Client: The surface my antibody Fv covers is mostly helical, on alanine--glyoxylate transaminase from Pseudomonadota.

The target is: MACAAALAVLDIFEEEHLLERCKAVGERLVTALKGMQAKYPVIGEVRALGAMIAVELFEDGDSHKPNAAAVAQVVAKARDKGLILLSCGTYGNVLRVLVPLTAEEELLTRGLAILDECFAEIA

The starting binder is: VH: QVQLQQWGAGLLKPSETLSLTCAVYGGSISRHLWSWIRQPPGKGLEWIGEINGRRHSNYNPSLKSRVTMSVDTSKNQFSLKVSSVTAADTAVYFCARWSYGKQVTDVWGKGTTVTVSS VL: QSVLTQPPSASGTPGQRVSISCSGSSSNIGYRRVWWYQQLPGTAPKLLIFNDNKRPSGVPDRFSGSKSGTSASLAISGLRSEDEADYYCAAWDIFNFLTVFGTGTKVTVL

Here is the predicted structure of the unmutated complex.
Amino acid sequence: MACAAALAVLDIFEEEHLLERCKAVGERLVTALKGMQAKYPVIGEVRALGAMIAVELFEDGDSHKPNAAAVAQVVAKARDKGLILLSCGTYGNVLRVLVPLTAEEELLTRGLAILDECFAEIA
Amino acid sequence: QVQLQQWGAGLLKPSETLSLTCAVYGGSISRHLWSWIRQPPGKGLEWIGEINGRRHSNYNPSLKSRVTMSVDTSKNQFSLKVSSVTAADTAVYFCARWSYGKQVTDVWGKGTTVTVSS
Amino acid sequence: QSVLTQPPSASGTPGQRVSISCSGSSSNIGYRRVWWYQQLPGTAPKLLIFNDNKRPSGVPDRFSGSKSGTSASLAISGLRSEDEADYYCAAWDIFNFLTVFGTGTKVTVL
């Protein structure tokens, strides 16, 4: 009985660690992408639910002008640099950023550096 | 060519608010990213922050609680406020432009000397 | 605050080559481009090198930049008396989301 209770407590701790990691990864990505907003006016909106990040692109930051072409360019350029991104949204103007929750800080920084380079190239 | 002209009060007492303005000539403020950088006497450069024409801003974390930047598109100007100044805020303050194409700060104002009395 | 480390001074005689190192980290020089400023006494900094090794129009080709790993270098060949100035490296830091400057190097022409 004591062993079963100890295993249940360990399972709860692992679930709580994953939730904490999900929040931390999401906050890391949102903070970086909002920092990029000043440098790249095409970035109109950054939204998150945990580590699920959506970046909405507009022409000149104008919310009435969805920029699906910029999304397509970023996805293609990122893929060529080793970062897989998805496009979504009714107008195809949303980047979806998905990162493994096990990603170490160096991998997150490399992914953010690739994103930053892609935005710089289309600016 | 883009040119920057800056002004503001140069002598302050501790706890006052530093206020500087930079006017942009030869270009539109809404098309670039605009920065403030300071240099204490005899020391190096310290980046304060940046703001774009849509008012997205980044600030140096060590200054963030005291710093506000703003943009006035109708006057083609941007501004810096630093609240609760001390002698440590004594410096030459530069406004500058970040070039999207070069990805670097490439145009600088002439600087405004700000002294905070002890 | 994160800073890029430079030697405080460097010197040479006219015609010589002077190199200035700039040491950073994986979050700035190691991930992103480096640029350099020349600051003559009493003036604003002037862009000297951008994108690691590119010169703006009007900068002589005796100024050159390079980058390796988390370090960068500025070289001044054919040193002239008008090169006596302070030199700063700079980079974007993805961890702190700010521009970081080097500590600065005073170049003296002997």
């Amino acid at each position: 009985m004591a062993c079963a209770a100890a295993l249940a407590v360990l399972d709860i701790f692992e679930e709580e660690h994953l939730l904490e990691r999900c929040k931390a990864v999401g906050e890391r990505l949102v903070t970086a992408l909002k920092g990029m907003q000043a440098k790249y006016p095409v970035i109109g909106e950054v939204r998150a639910l945990g580590a699920m990040i959506a970046v909405e692109l507009f022409e000149d930051g104008d919310s009435h002008k969805p920029n699906a072409a910029a999304v397509a360019q970023v996805v293609a350029k990122a893929r060529d640099k080793g970062l897989i991104l998805l496009s979504c949204g009714t107008y195809g103007n949303v980047l979806r950023v998905l990162v493994p929750l096990t990603a170490e800080e160096e991998l997150l920084t490399r992914g953010l550096a690739i994103l930053d380079e892609c935005f710089a190239e289309i600016a | 060519q883009v040119q920057l002209q800056q002004w503001g009060a140069g002598l302050l007492k501790p706890s006052e608010t530093l206020s500087l303005t930079c006017a942009v000539y030869g270009g539109s403020i809404s098309r670039h990213l605009w920065s403030w950088i300071r240099q204490p006497p005899g020391k190096g450069l310290e980046w304060i922050g940046e703001i774009n024409g849509r008012r997205h801003s980044n600030y140096n974390p060590s200054l963030k609680s005291r710093v506000t930047m703003s943009v006035d598109t109708s006057k083609n100007q941007f501004s810096l406020k630093v609240s609760s100044v001390t002698a440590a805020d004594t410096a030459v303050y530069f406004c500058a432009r970040w070039s999207y194409g070069k990805q670097v700060t490439d145009v600088w104002g002439k600087g405004t000397t700000v002294t905070v009395s002890s | 605050q994160s800073v890029l480390t430079q030697p405080p001074s460097a010197s040479g005689t006219p015609g010589q080559r002077v190199s200035i190192s700039c040491s950073g980290s994986s979050s700035n020089i190691g991930y992103r481009r480096v640029w350099w400023y020349q600051q003559l006494p009493g003036t604003a900094p002037k862009l000297l090198i951008f994108n690691d090794n590119k010169r703006p129009s009007g900068v002589p080709d005796r100024f050159s930049g390079s980058k390796s790993g988390t370090s960068a270098s500025l070289a001044i060949s054919g040193l002239r008396s008008e090169d006596e100035a302070d030199y700063y490296c700079a980079a974007w830091d993805i961890f702190n989301f700010l521009t970081v400057f080097g500590t600065g190097t005073k170049v003296t022409v002997l």

Consultant: Every structure and binding effect we discuss is computed, not measured. HC and LC mark the binder's heavy and light chains, each numbered sequentially; unmarked residues are the target's.

Client: The first design changes Y to I at HC position 100, in CDR-H3. The tyrosine hydrogen-bonds to A38's backbone and rests against K39 and P41. Is it true that predicted binding stays about equal?

Consultant: True, so the start remains our reference. Isoleucine keeps only the P41 contact, suggesting the others are dispensable here.

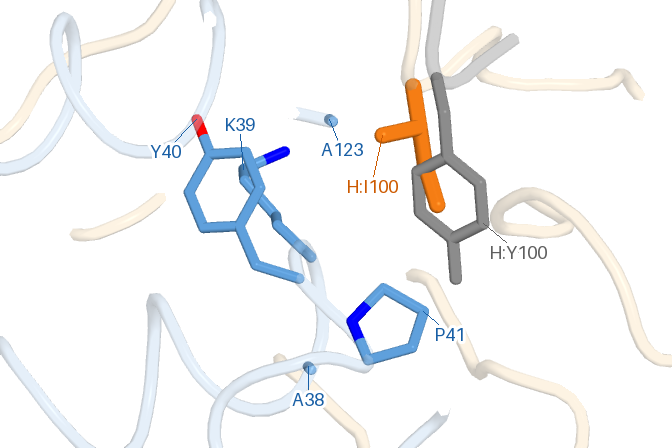
Y to I at HC position 100 near A38, K39 and P41, with the old side chain gray, the new orange and target residues blue. Dashes in these pictures mark polar contacts in a single prediction; the text goes by what most predictions agree on, which may be fewer bonds.

Client: Next come N to E at HC position 58, Y to Q at HC position 100, and F to K at LC position 95. The asparagine hydrogen-bonds to G35's backbone; the phenylalanine grazes R28 and E105. Affinity-enhancing, reducing or neutral?

Consultant: Strongly reducing, by prediction. No reliable pose emerges, so contacts cannot explain it.

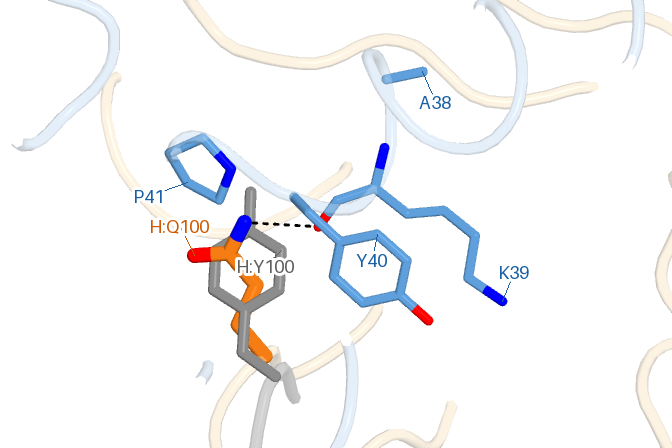
Y to Q at HC position 100, near A38, K39 and P41.

Client: Take Q to F at HC position 103, which hydrogen-bonds to Y40, and I to V at LC position 94, which touches L112. Does that hurt or help?

Consultant: It hurts predicted binding. Phenylalanine meets A120 and valine touches L112 and A113, while HC N58 and HC Y100 lose their bonds to the target backbone. The added packing may not repay the lost hydrogen bonds.

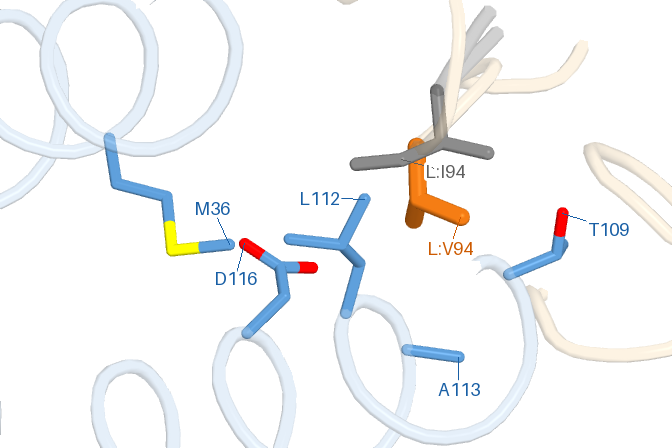
I to V at LC position 94, near L112 and A113.

Client: What affinity change is expected from I to Y alone at LC position 94, that CDR-L3 contact with L112?

Consultant: A decrease. Tyrosine lies against A113 and hydrogen-bonds to D116, while LC Y31 loses its D116 bond and HC Y100 its A38 bond. The larger ring probably disturbs its surroundings.

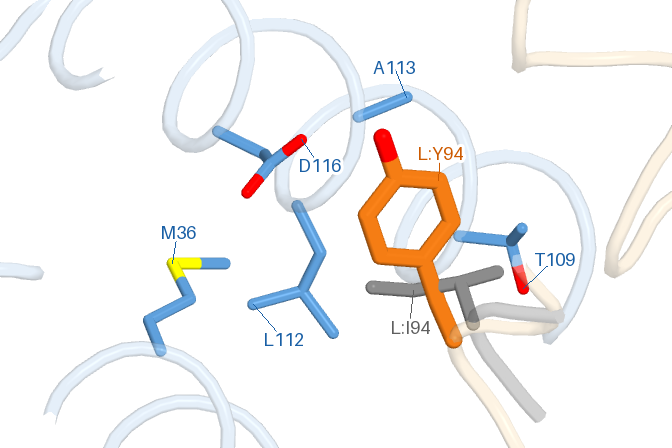
I to Y at LC position 94, near L112, A113 and D116.

Client: Now R to S at HC position 54, N to L at HC position 58, and Y to D at LC position 31. The originals contact, respectively, G61, G35, and A113 with D116. Does binding rise?

Consultant: No, it is predicted to fall. Serine and leucine hardly reach the target, aspartate touches R110 and A113, and HC E50 loses its salt bridge to K39. Thinner CDR-H2 contact may contribute.

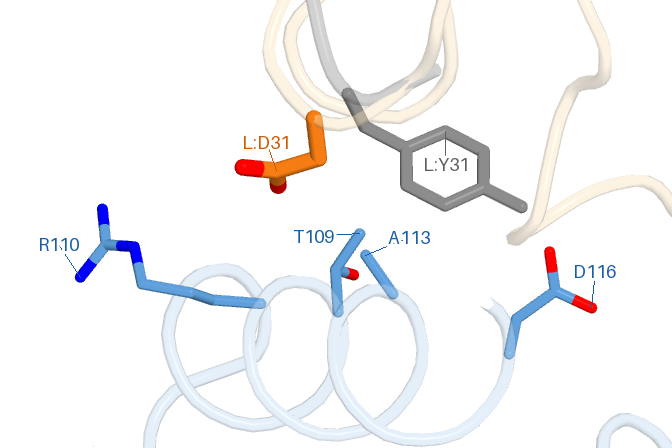
Y to D at LC position 31, near R110, A113 and D116.

Client: Consider R to G at HC position 54, Y to W at HC position 100, and F to Y at LC position 97. Arginine touches G61, tyrosine the K39 patch, and phenylalanine A32. True or false: this design and the reference bind about equally?

Consultant: False; predicted binding is far worse. Without a dependable pose, the cause stays open.

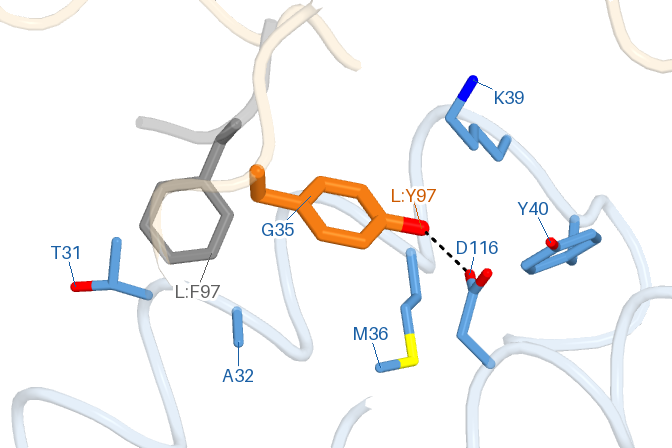
F to Y at LC position 97, near A32, G35 and M36.

Client: How would you classify G to K at LC position 30, in CDR-L1? The glycine makes no lasting target contact.

Consultant: As affinity-enhancing in the predictions, and it becomes the reference. Lysine forms a salt bridge with E106. The pose shifts, bringing HC R54 against D60 and bonding HC Y100 to K39's backbone, while the HC E50 bridge breaks. Pairing with an exposed acid plausibly drives the gain.

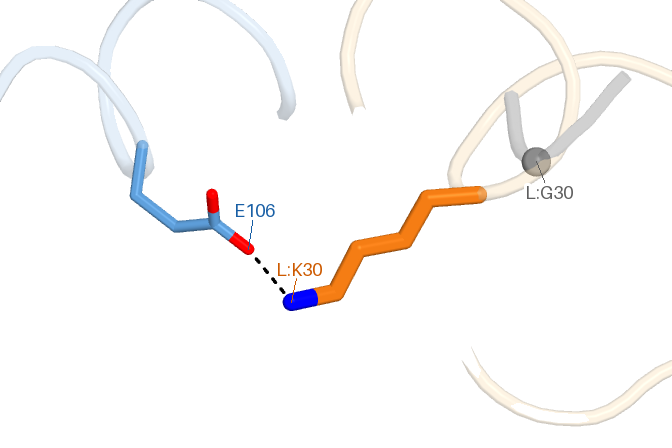
G to K at LC position 30, with E106.

Client: Do R to P at LC position 32 and F to L at LC position 95 help or hurt? The arginine now bridges to D116 and E117; the phenylalanine covers R28, A32, T109 and L112.

Consultant: Neither, as modelled, so the reference stands. Proline has no stable contact, and leucine touches E105 and T109. New packing elsewhere, including LC W92 on D116, may offset the lost bridges.

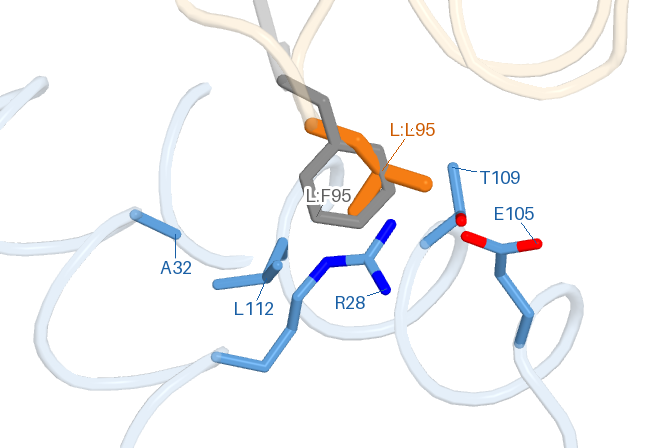
F to L at LC position 95, near R28, E105 and T109.

Client: What should I expect from F to Y alone at LC position 97, where the ring lies against T31, A32 and G35?

Consultant: A decrease in predicted affinity. Tyrosine retains T31 and G35 but loses A32. Its hydroxyl may be awkward to accommodate so close to the helix.

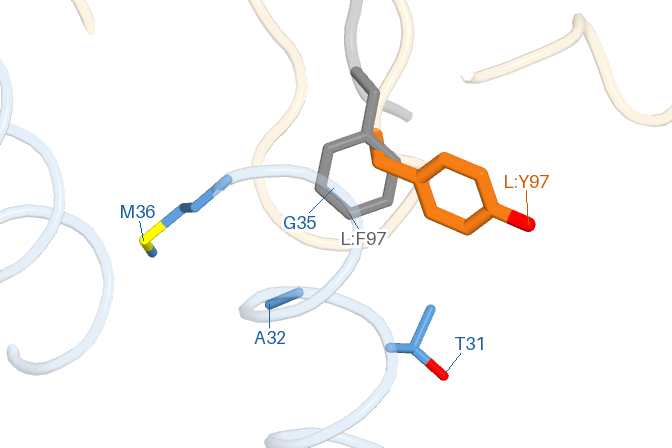
F to Y at LC position 97, near T31, A32 and G35.

Client: Does binding rise with R to G at HC position 54, H to F at HC position 56, and Y to R at LC position 31? Arginine bonds to D60's backbone, histidine touches A38, and tyrosine hydrogen-bonds to E106 while lying along T109, R110 and A113.

Consultant: No, computed binding falls. Glycine loses contact, and phenylalanine touches Q37 and A38. The new arginine pairs with E106 but sits near R110, where repulsion may undercut it.

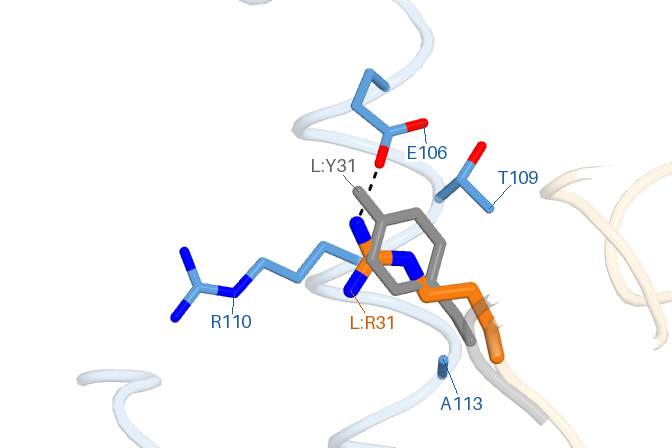
Y to R at LC position 31, near E106 and R110.

Client: Next are L to Q at HC position 33, Q to M at HC position 103, and S to H at LC position 26. Leucine touches K39; glutamine and serine hydrogen-bond to E117 and E106 respectively. Is binding about equal to the reference's?

Consultant: No, it is predicted to be far worse. All three still touch the target, but both hydrogen bonds disappear, as does the bridge from LC R32 to E117. These acids seem to need polar partners, though no mutation is isolated.

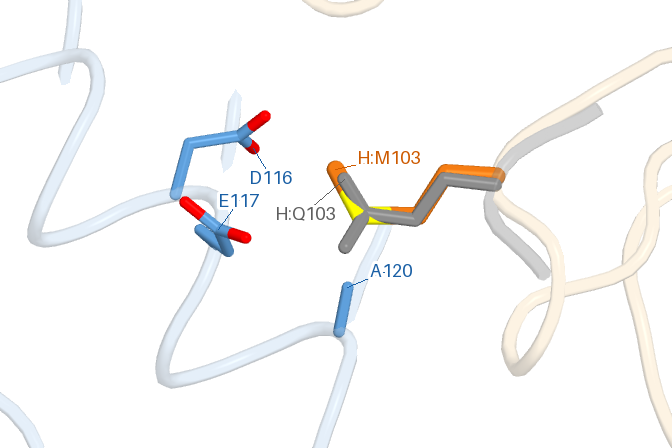
Q to M at HC position 103, near E117 and A120.

Client: Classify K to G at LC position 30 with Y to R at LC position 31. Both current residues engage E106.

Consultant: Affinity-reducing, by prediction. Glycine holds no contact and arginine touches only A113. Releasing E106 probably costs more than the returning HC E50 bridge supplies.

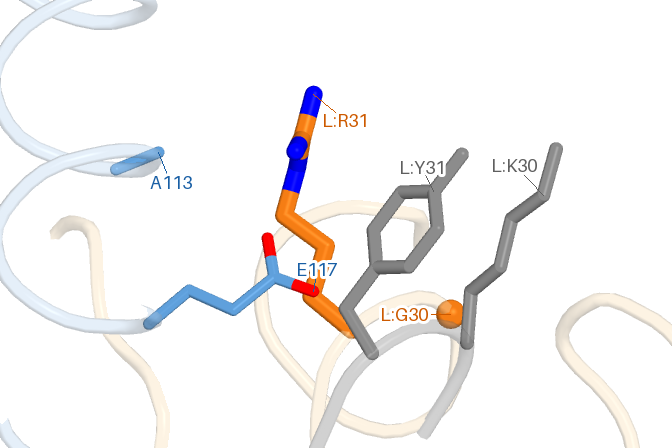
K to G at LC position 30 and Y to R at LC position 31, near A113 and E117, with the old binder overlaid on the new pose.

Client: Take R to N at HC position 54, R to Q at LC position 32, and F to L at LC position 97. These contact the D60 loop, the D116 and E117 pair, and the helix around A32, respectively. Helpful or harmful?

Consultant: Neither in the predictions, so we keep the reference. Asparagine preserves the D60 backbone bond, glutamine only brushes A113 and D116, and leucine touches T31 and G35. The restored HC E50 bridge may compensate.

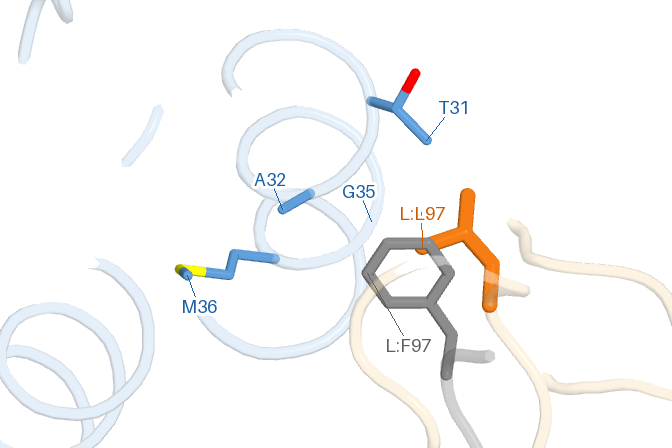
F to L at LC position 97, near T31, A32 and G35.

Client: What change is expected from H to T at HC position 56, R to K at LC position 32, and F to L at LC position 95? Histidine touches A38, arginine pairs with D116 and E117, and phenylalanine covers R28, A32, T109 and L112.

Consultant: An increase in predicted affinity, making this the reference. Threonine hydrogen-bonds to A38's backbone, lysine keeps both salt bridges, leucine touches R28, and HC E50 regains K39. The added polar contacts may explain it, but the mutations share the credit.

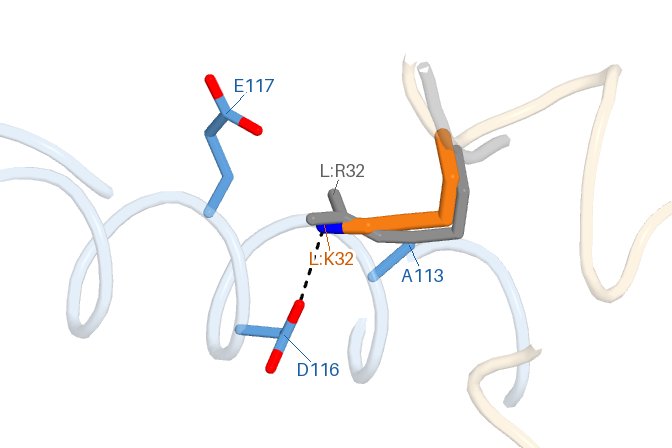
R to K at LC position 32, with A113, D116 and E117.

Client: Does binding rise after Q to R at HC position 103 and W to L at LC position 92? Glutamine hydrogen-bonds to E117 and touches A120; tryptophan rests against K39.

Consultant: Yes, modelled binding rises, and both mutations carry forward. Arginine forms a salt bridge with E117 and still touches A120, while leucine just grazes D116. Charge pairing is a plausible cause, though removing the bulky ring could also matter.

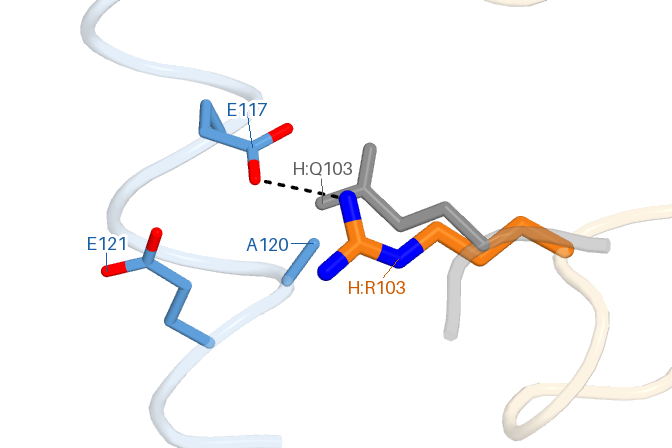
Q to R at HC position 103, near E117, A120 and E121.

Client: True or false: E to R at HC position 50, the salt-bridge partner of K39, leaves binding about equal?

Consultant: False; the prediction is far worse. Arginine scarcely contacts G35 and K39. An earlier design improves despite losing this bridge, so placing a bulky positive group beside K39 is probably the greater problem.

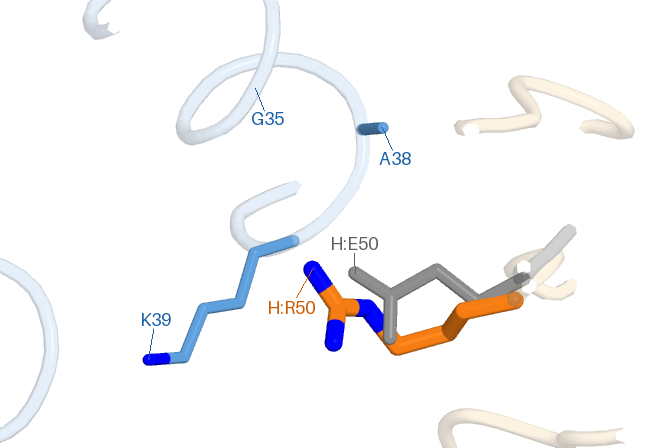
E to R at HC position 50, near G35, A38 and K39.

Client: Which design is best overall?

Consultant: The current reference, predicted to bind far better than the start, with a confidently modelled interface. It carries HC T56 and HC R103, plus LC K30, LC K32, LC L92 and LC L95.

Its sequence is: VH: QVQLQQWGAGLLKPSETLSLTCAVYGGSISRHLWSWIRQPPGKGLEWIGEINGRRTSNYNPSLKSRVTMSVDTSKNQFSLKVSSVTAADTAVYFCARWSYGKRVTDVWGKGTTVTVSS VL: QSVLTQPPSASGTPGQRVSISCSGSSSNIKYKRVWWYQQLPGTAPKLLIFNDNKRPSGVPDRFSGSKSGTSASLAISGLRSEDEADYYCAALDILNFLTVFGTGTKVTVL

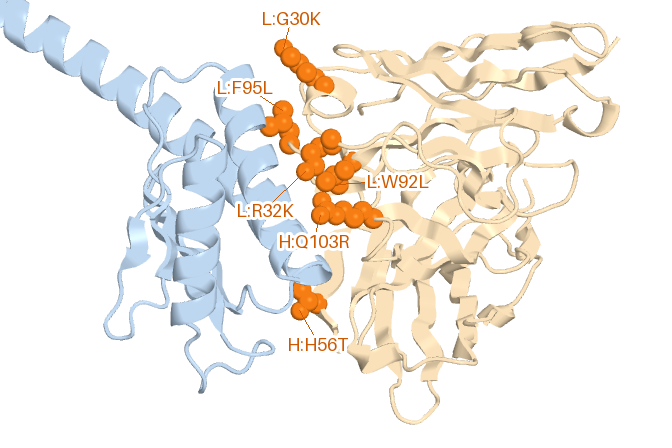
The final complex, with the target pale blue, the binder pale orange and side chains that differ from the start as orange spheres.

Client: What does this target want from a binder?

Consultant: The predictions favor positive side chains facing its helical acids. The clearest case is LC K30 at E106. HC R103 at E117 and LC K32 at D116 and E117 fit the pattern, although both arrive with other mutations, and some combinations tolerate losing the charge at LC position 32. LC S26 and LC Y31 add hydrogen-bonding hydroxyls at E106.

Around K39, they favor keeping the acidic HC E50, with nonpolar packing from HC L33, HC W98 and HC Y100, where isoleucine is also tolerated. LC positions 94 and 97 suit hydrophobic side chains such as isoleucine and phenylalanine. The predictions argue against tyrosine at either, arginine at HC position 50, and combinations that strip E106 and E117 of their polar partners.